User: How does a nanobody grip a helical surface where exposed hydrophobic side chains lie among charged ones? The target is a bacterial PIN domain-containing protein.

Target sequence: MLLGGPGSDKAVDLWKKWEGSQIIAPGLIFYEIGNGLHRLAINDIVSYETAEEFLDVALGLGLKIYQEASLHRQALQIARRFKLSATYDAHYLALAEMTESEFWTADRKLFEHVRKEFPLIKVIDIP

Starting nanobody: QVQLQESGGGLVQAGGSLRLSCAVSGITVRGSIMYWYRQAPGKQRELVAIIIVSVFTGYADSAKGRFTISRDNTKNTVYLQMDNLKPEDTAVYYCNAFFDNRHYWGQGTQVTVSS

Here is the predicted structure of the unmutated complex.
């Protein structure tokens, strides 16, 4: 979630909506966060010190991490159902379906691809 | 044991400045989302400013351009610089930390802006 500058009002509104709820994720999330922060750093978008600050915040949120074996089977089934090229996004979709939780993504292509048959997916509107 | 302790409040004339401090122990400011809230008498508590990391900050419309949130990770302290203060800014100001899916609150510090 980004705050400050153009578009910060939407990010603050979205955070206000989420902070009253338990945020859940598959264990994959921290691998994805770490990789994303590293890519930002090697492309000189953020310093490594800033990337480490983001990681520390992410680790400190108290996310409820789901590691159940059944998640992987469900993710494979979802990837087949929606003809995804990999199972990474499918893990998030599977967790959302299993827990009846909203899945918030910045990936508009994924959102448009599945939203008609997967109403739990929501898109983060990034300007 | 998590503790947040605000300081720096007081009486100031309109147009003046104050800097609030929030000293944090038991958790790191670096790993927390830090907030300043305020509550005027008879009103609901409202968000004033938020800092996630040093480069990502946010402000309520009433605070934009006048207030600045910052942190010092070495001192484990969060600040709120308040400039061009108005009587409408009179309130008790609260520091808040979000860590491990919990919000921690300080006791608050009174800011009073006279006209």
């Amino acid at each position: 979630m980004l705050l400050g500058g153009p578009g910060s009002d939407k990010a603050v509104d979205l955070w206000k909506k989420w902070e009253g709820s338990q945020i859940i994720a598959p264990g994959l999330i921290f691998y994805e966060i770490g990789n994303g922060l590293h890519r930002l750093a090697i492309n000189d978008i953020v310093s490594y010190e800033t990337a480490e600050e983001f990681l520390d915040v992410a680790l400190g949120l108290g996310l409820k991490i789901y590691q159940e074996a059944s998640l992987h089977r469900q993710a494979l089934q979802i990837a087949r159902r929606f003809k995804l090229s990999a199972t990474y996004d499918a893990h998030y979709l599977a967790l959302a379906e299993m827990t009846e939780s909203e899945f918030w993504t910045a990936d508009r292509k994924l959102f448009e691809h599945v939203r008609k048959e997967f109403p739990l997916i929501k898109v983060i509107d990034i300007p | 044991q998590v503790q947040l302790q605000e300081s720096g409040g007081g009486l100031v004339q309109a147009g003046g400045s104050l800097r609030l401090s929030c000293a944090v122990s038991g958790i790191t400011v670096r790993g927390s989302i830090m907030y300043w809230y305020r509550q005027a008498p008879g009103k609901q508590r409202e968000l004033v400013a938020i800092i996630i990391v040093s480069v990502f900050t946010g402000y309520a419309d009433s605070a934009k351009g006048r207030f600045t949130i910052s942190r010092d990770n070495t001192k484990n302290t969060v600040y709120l610089q308040m400039d061009n203060l108005k009587p409408e800014d009179t309130a008790v100001y609260y520091c808040n930390a979000f860590f491990d899916n919990r919000h921690y609150w300080g006791q608050g510090t009174q800011v009073t802006v006279s006209s």

Expert: It must cover greasy groups while satisfying the polar ones nearby. Here the target presents Trp15, Phe54, Val57 and Leu61 alongside Glu19, Glu53 and Asp56. All structures and binding effects that follow come from computation, not measurement. Numbering is sequential along each chain, not by an antibody scheme, and each mutant is compared with the baseline, the best design so far.

User: In what direction, if any, would Gly31Phe, Phe56Tyr and Asp100Tyr together move binding?

Expert: Predicted binding stays about level. In CDR1, Phe31 rests against target Asp56, which glycine only grazed, while binder Arg30 loses its salt bridge to target Glu52. In CDR2, Tyr56 trades target Phe54 for Leu3 and Ala11. In CDR3, Tyr100 keeps the backbone hydrogen bond to target Gly60 and adds contact with Gly62. Gains and losses may cancel, and the baseline stands.

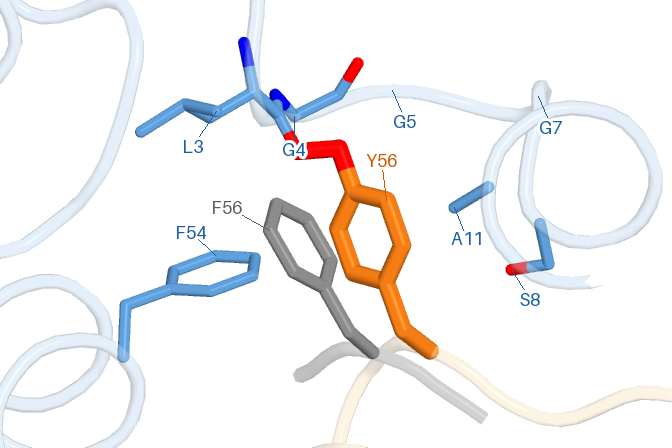
Phe56Tyr near target Leu3, Ala11 and Phe54, with the old side chain gray, the new orange and target residues blue. Only one of the repeated predictions is pictured each time, with dashes for its possible hydrogen bonds; the text follows the consensus of the predictions, so the two can differ.

User: What is Tyr35Phe likely to do to binding?

Expert: Likely diminish it, with no reliable docking predicted. Tyr35, in CDR1, hydrogen-bonds to target Trp15 and Glu19. Phenylalanine keeps the ring but lacks the hydroxyl, so those bonds probably matter.

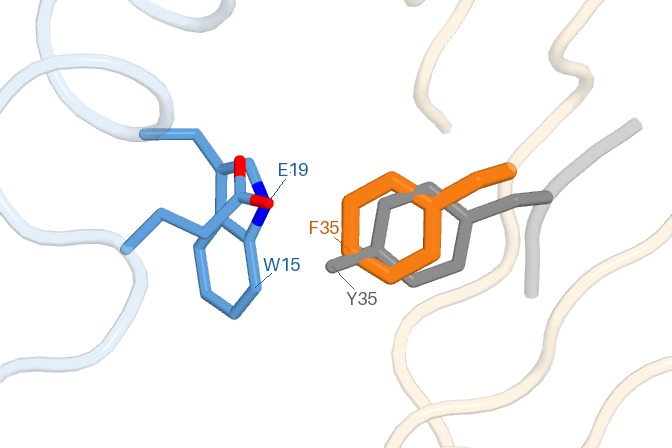
Tyr35Phe beside target Trp15 and Glu19.

User: Identify the impact of Gly31Gln on binding strength.

Expert: Predicted strength increases, making this the baseline. Glutamine lies against target Asp56, where glycine hardly reached, although binder Arg30 gives up its contacts with target Glu52 and Glu53. A neutral polar side chain plausibly suits this acidic edge, adding contact without repulsion.

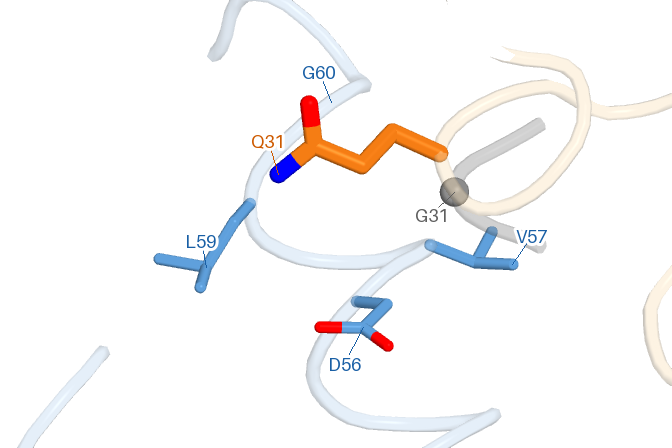
Gly31Gln near target Asp56, Val57 and Gly60.

User: How would you characterise the impact of Val53Tyr on the bound state?

Expert: The modelled bound state is strongly destabilised, leaving no trustworthy pose. The CDR2 valine sits against target Glu53 and Phe54, in a space probably too tight for an aromatic ring.

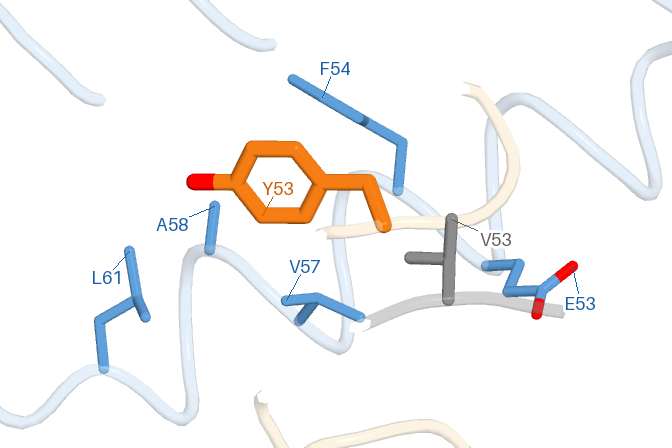
Val53Tyr near target Glu53, Phe54 and Val57.

User: Assess whether Asp100Thr damages binding.

Expert: It does; predicted binding suffers badly, and the placement becomes uncertain. Asp100 bonds to target Gly60 through its backbone, which tyrosine also managed, so the contacts don't explain this. Threonine's branching close to the backbone may distort the loop.

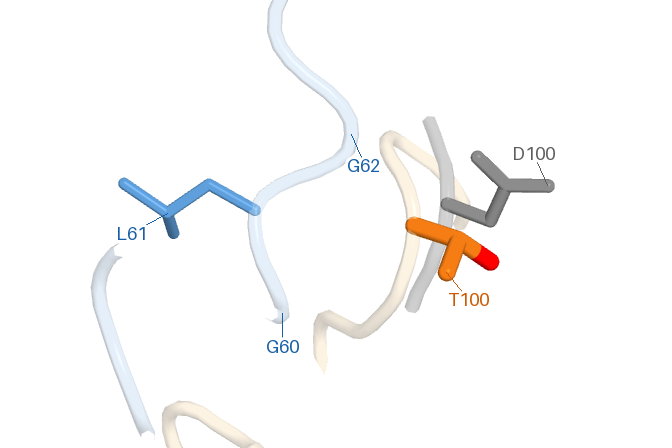
Asp100Thr beside target Gly60, Leu61 and Gly62.

User: Is the mutant with Ile50Leu, Phe98Tyr and His103Asn a better binder than the baseline?

Expert: No, it is predicted to be far poorer, without a dependable pose. Ile50 in CDR2 only brushes target Val12 and Trp15, as His103 in CDR3 does Glu19. Binder Phe98 packs against target Trp15 and Leu61, where a hydroxyl could be costly to bury, but no substitution is isolated.

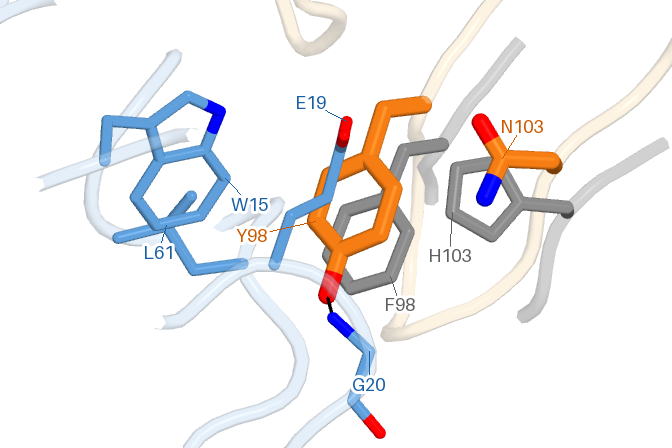
Phe98Tyr and His103Asn near target Trp15, Glu19 and Leu61.

User: Which way would Arg30Lys, Gln31Gly and Thr57Pro move binding?

Expert: Downward, in the prediction. Lys30 preserves the salt bridge to target Asp56, binder position 57 makes no lasting contact either way, and binder Ile52 gains target Val57. Restoring glycine removes Gln31's packing on target Asp56, which probably contributes, though proline could also strain CDR2.

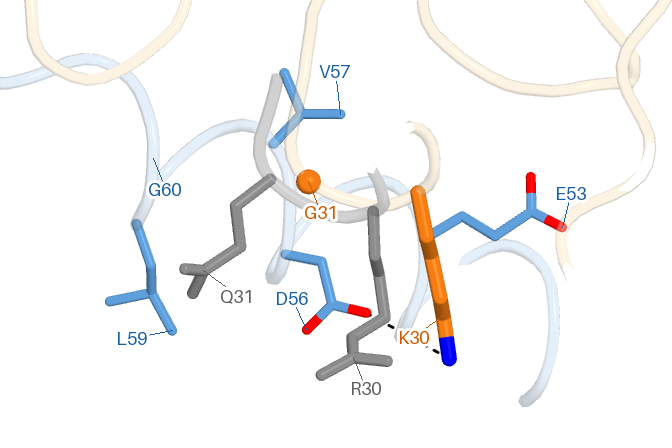
Arg30Lys and Gln31Gly near target Glu53, Asp56 and Val57.

User: What is Asn101Gln likely to do?

Expert: Likely little to predicted binding, so the baseline stays. Both CDR3 residues keep a backbone bond to target Leu61. Glutamine replaces the hydrogen bond to target Gln22 with packing and bonds to the backbone of target Ile23 and Gly62, while framework Tyr37 reaches target Lys16. The extra bonds may merely replace bonds to water.

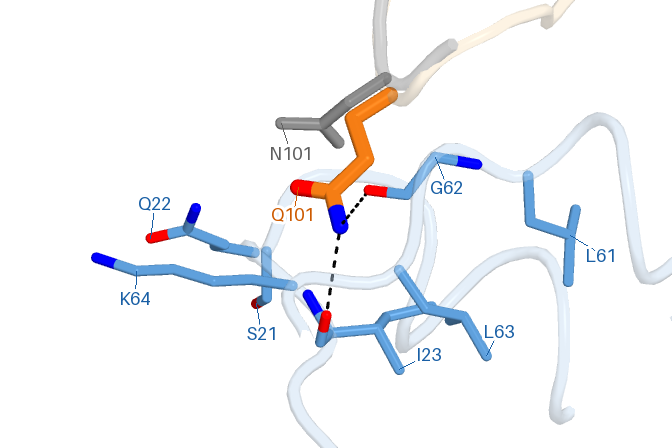
Asn101Gln among target Gln22, Ile23, Leu61 and Gly62.

User: Identify the impact of Ile33Gln on binding strength.

Expert: Computed strength falls sharply, and no convincing complex emerges. Ile33, in CDR1, covers target Trp15 and Val57. An amide there would probably shed water without finding polar partners.

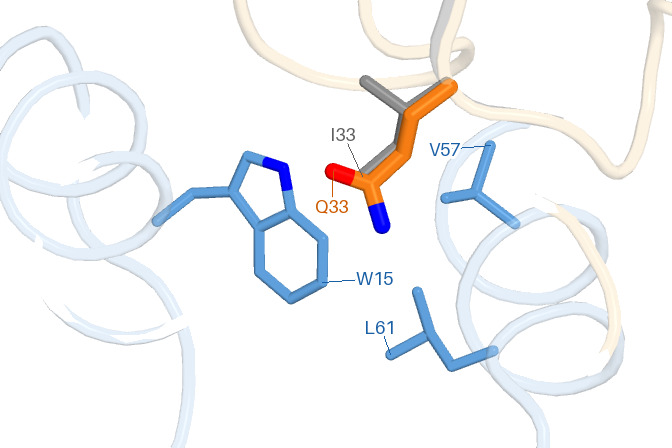
Ile33Gln, overlaid on the baseline pose, near target Trp15, Val57 and Leu61.

User: How do Ile33Val, Val53Leu and Asn101Tyr affect the bound state?

Expert: It is greatly destabilised in the model, with no settled orientation. Valine shortens the side chain covering target Trp15 and Val57, leucine adds bulk against target Phe54, and tyrosine replaces the amide bonded to target Gln22. Any of these could be responsible.

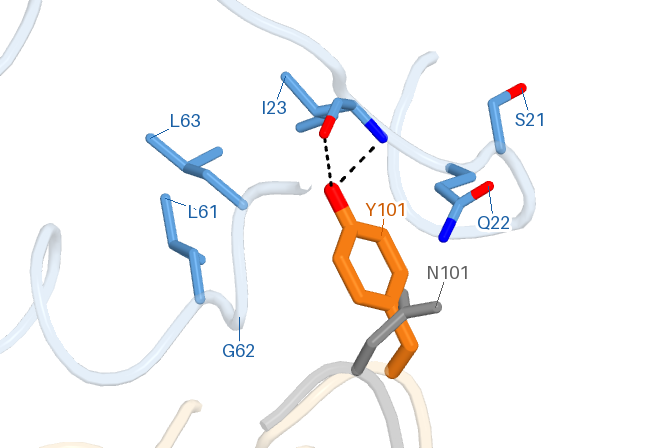
Asn101Tyr near target Gln22, Leu61 and Gly62.

User: Assess whether Ser32Arg, Phe99Tyr and His103Tyr damage binding.

Expert: They do; expected binding drops steeply and the docking is unreliable. In the baseline, Ser32 in CDR1 skims target Val57, Phe99 in CDR3 lies on target Gly60, and His103 skims target Glu19. All three grow, so crowding is possible, but blame can't be assigned.

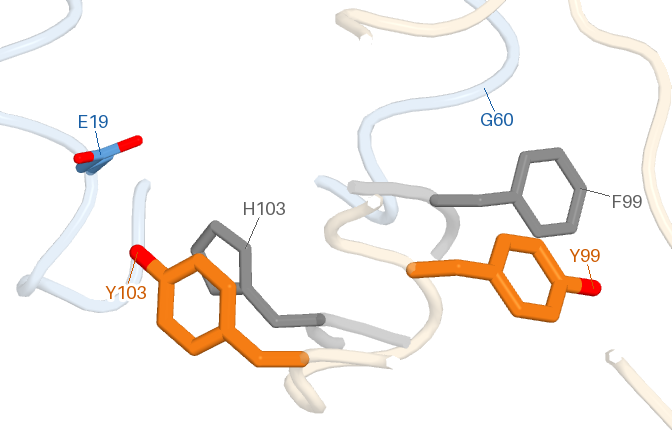
His103Tyr and Phe99Tyr, overlaid on the baseline pose, near target Glu19 and Gly60.

User: Does the mutant with Ser32Leu, Tyr35Thr and Asp100Phe beat the baseline?

Expert: No, it is predicted to bind much worse, with no credible pose. Threonine is probably too short to make Tyr35's bonds to target Trp15 and Glu19, echoing Tyr35Phe. Added bulk from Leu32 near target Val57, or Phe100 near target Gly60, may also contribute.

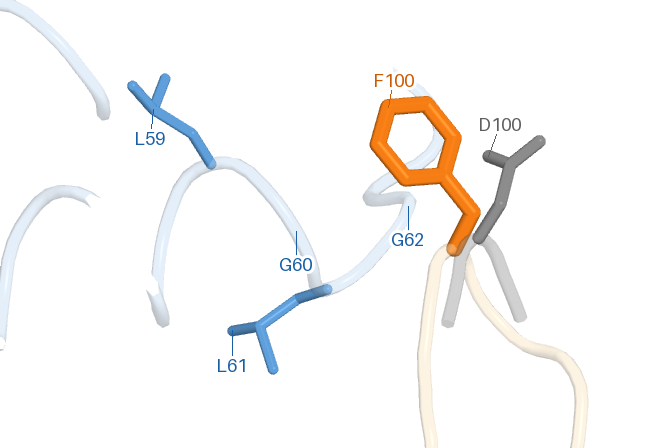
Asp100Phe beside target Leu59, Gly60 and Gly62.

User: In what direction would Phe99His move binding?

Expert: Downward, as modelled. Histidine still lies on target Gly60 and adds a hydrogen bond to its backbone, and binder Ile52 picks up target Phe54. However, binder Tyr35 loses its bond to target Glu19, and binder Asn101 its bond to target Gln22. The smaller, more polar ring may shift the binder's seating.

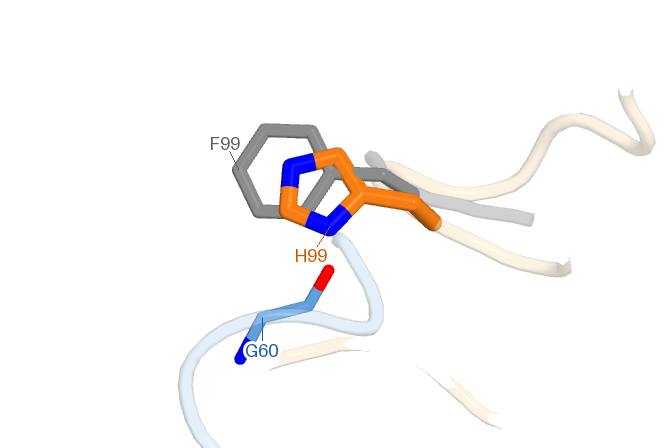
Phe99His against target Gly60.

User: What is Val55Thr likely to do to binding?

Expert: Likely nothing, by the prediction, and it isn't kept. Both similarly shaped residues make only glancing contact with target Thr50, so this CDR2 position probably has little at stake in the exchange.

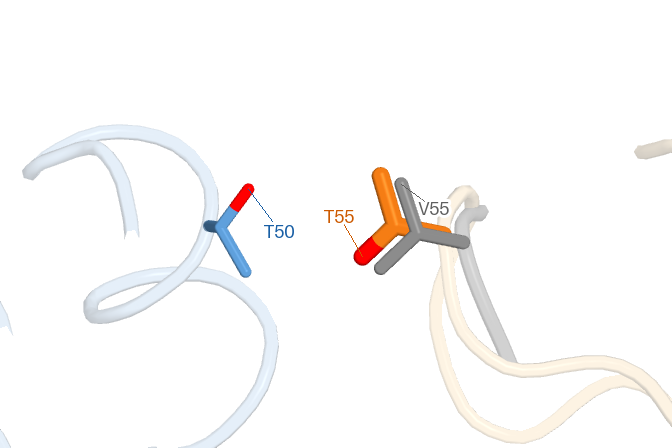
Val55Thr near target Thr50.

User: Identify the impact of Val53Thr, Phe56Leu and Arg102Gln on binding strength.

Expert: Predicted strength increases, and this mutant becomes the baseline. Thr53 retains valine's packing on target Glu53 and Phe54. Leu56 touches target Ser8, Ala11 and Phe54, where the baseline's phenylalanine reached just Ala11. Binder Val55 also meets target Phe54, though framework Arg71 loses its salt bridge to target Glu53. CDR3 position 102 has no persistent contact before or after. A snugger CDR2 is a plausible cause, but the substitutions share the credit.

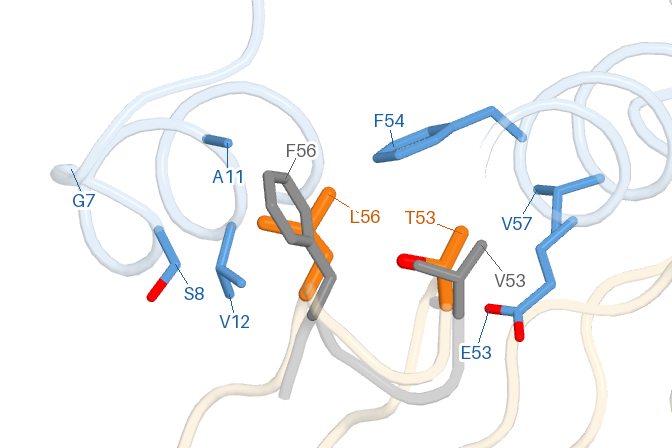
Phe56Leu and Val53Thr near target Ser8, Ala11, Glu53 and Phe54.

User: How would you characterise the bound state with Ile52Leu, Val55Tyr and Phe98Ser?

Expert: Severely destabilised in the prediction, with no well-defined pose. Serine removes the ring covering target Trp15 and Leu61, a likely cost. Yet Leu52 also reshapes a contact with target Trp15, and Tyr55 enlarges one with target Phe54, so the cause is unresolved.

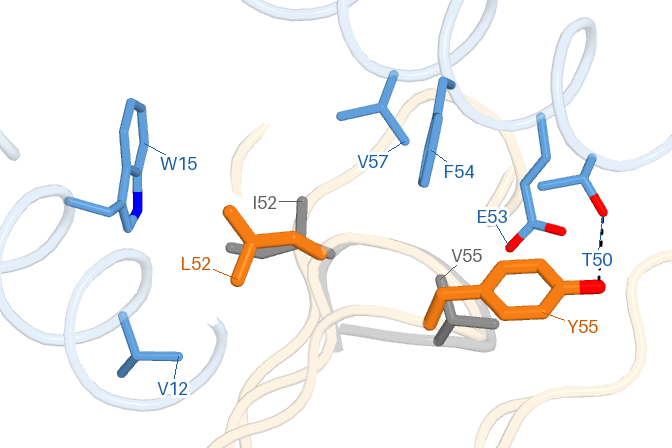
Val55Tyr and Ile52Leu near target Trp15, Thr50 and Phe54.

User: Assess whether Tyr35Arg, Ser54Asp and Gly58Asp damage binding.

Expert: They do; computed binding suffers heavily. Arg35 forms a salt bridge with target Glu19 but lacks tyrosine's bond to target Trp15. In CDR2, Asp54 puts negative charge beside target Glu53, which serine hydrogen-bonded. Asp58 gains a salt bridge to target Lys16 but approaches target Asp13. Binder Phe98 also leaves target Leu61. Repulsion and lost contacts plausibly outweigh the new ion pairs.

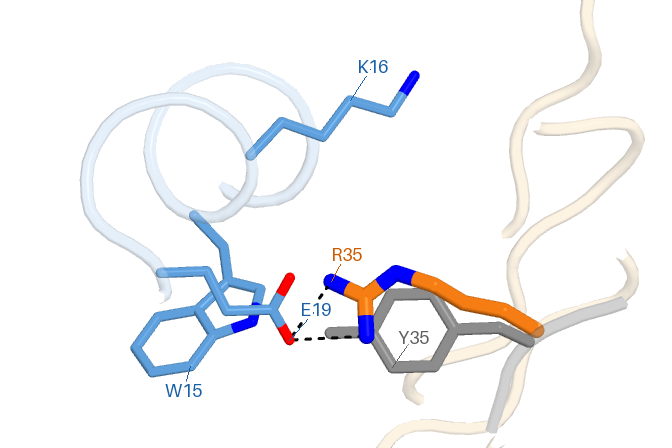
Tyr35Arg near target Trp15, Lys16 and Glu19.

User: Which design comes out best overall?

Expert: The one carrying Gly31Gln, Val53Thr, Phe56Leu and Arg102Gln. It is predicted to bind far better than the start, with moderate confidence in the modelled interface.

Final sequence: QVQLQESGGGLVQAGGSLRLSCAVSGITVRQSIMYWYRQAPGKQRELVAIIITSVLTGYADSAKGRFTISRDNTKNTVYLQMDNLKPEDTAVYYCNAFFDNQHYWGQGTQVTVSS

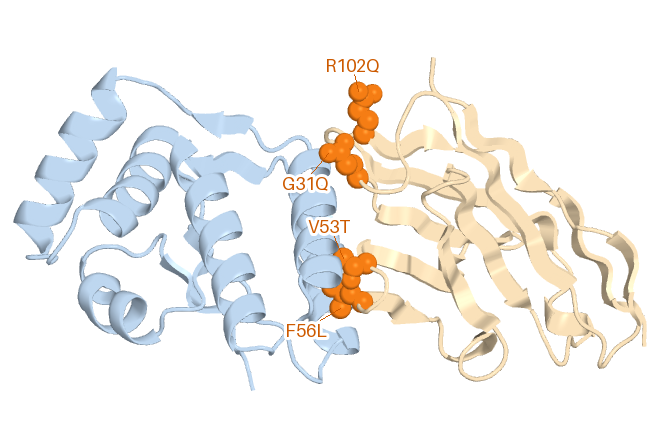
The final complex, with the target pale blue, the binder pale orange and side chains that differ from the start as orange spheres.

User: What does this target want from a binder?

Expert: The predictions favor hydrophobic cover for target Trp15, Val57 and Leu61, supplied by binder Ile33, Ile52 and Phe98, with binder Tyr35 hydrogen-bonding to target Trp15 and Glu19. Around target Phe54, they favor compact side chains such as binder Thr53, Val55 and Leu56. The target's acidic edge suits binder Arg30 and Gln31 at Asp56, and binder Ser54 at Glu53. In CDR3, Phe99 covers target Gly60, while Asp100 and an amide-bearing residue at 101 pair with the target's backbone.

On the binder, they argue against losing the hydroxyl at 35 and against glutamine at 33, a bulky ring at 53, histidine at 99 or threonine at 100. More tentatively, they disfavor acids facing the target's acids. An added hydrogen bond or salt bridge is not enough on its own to improve predicted binding.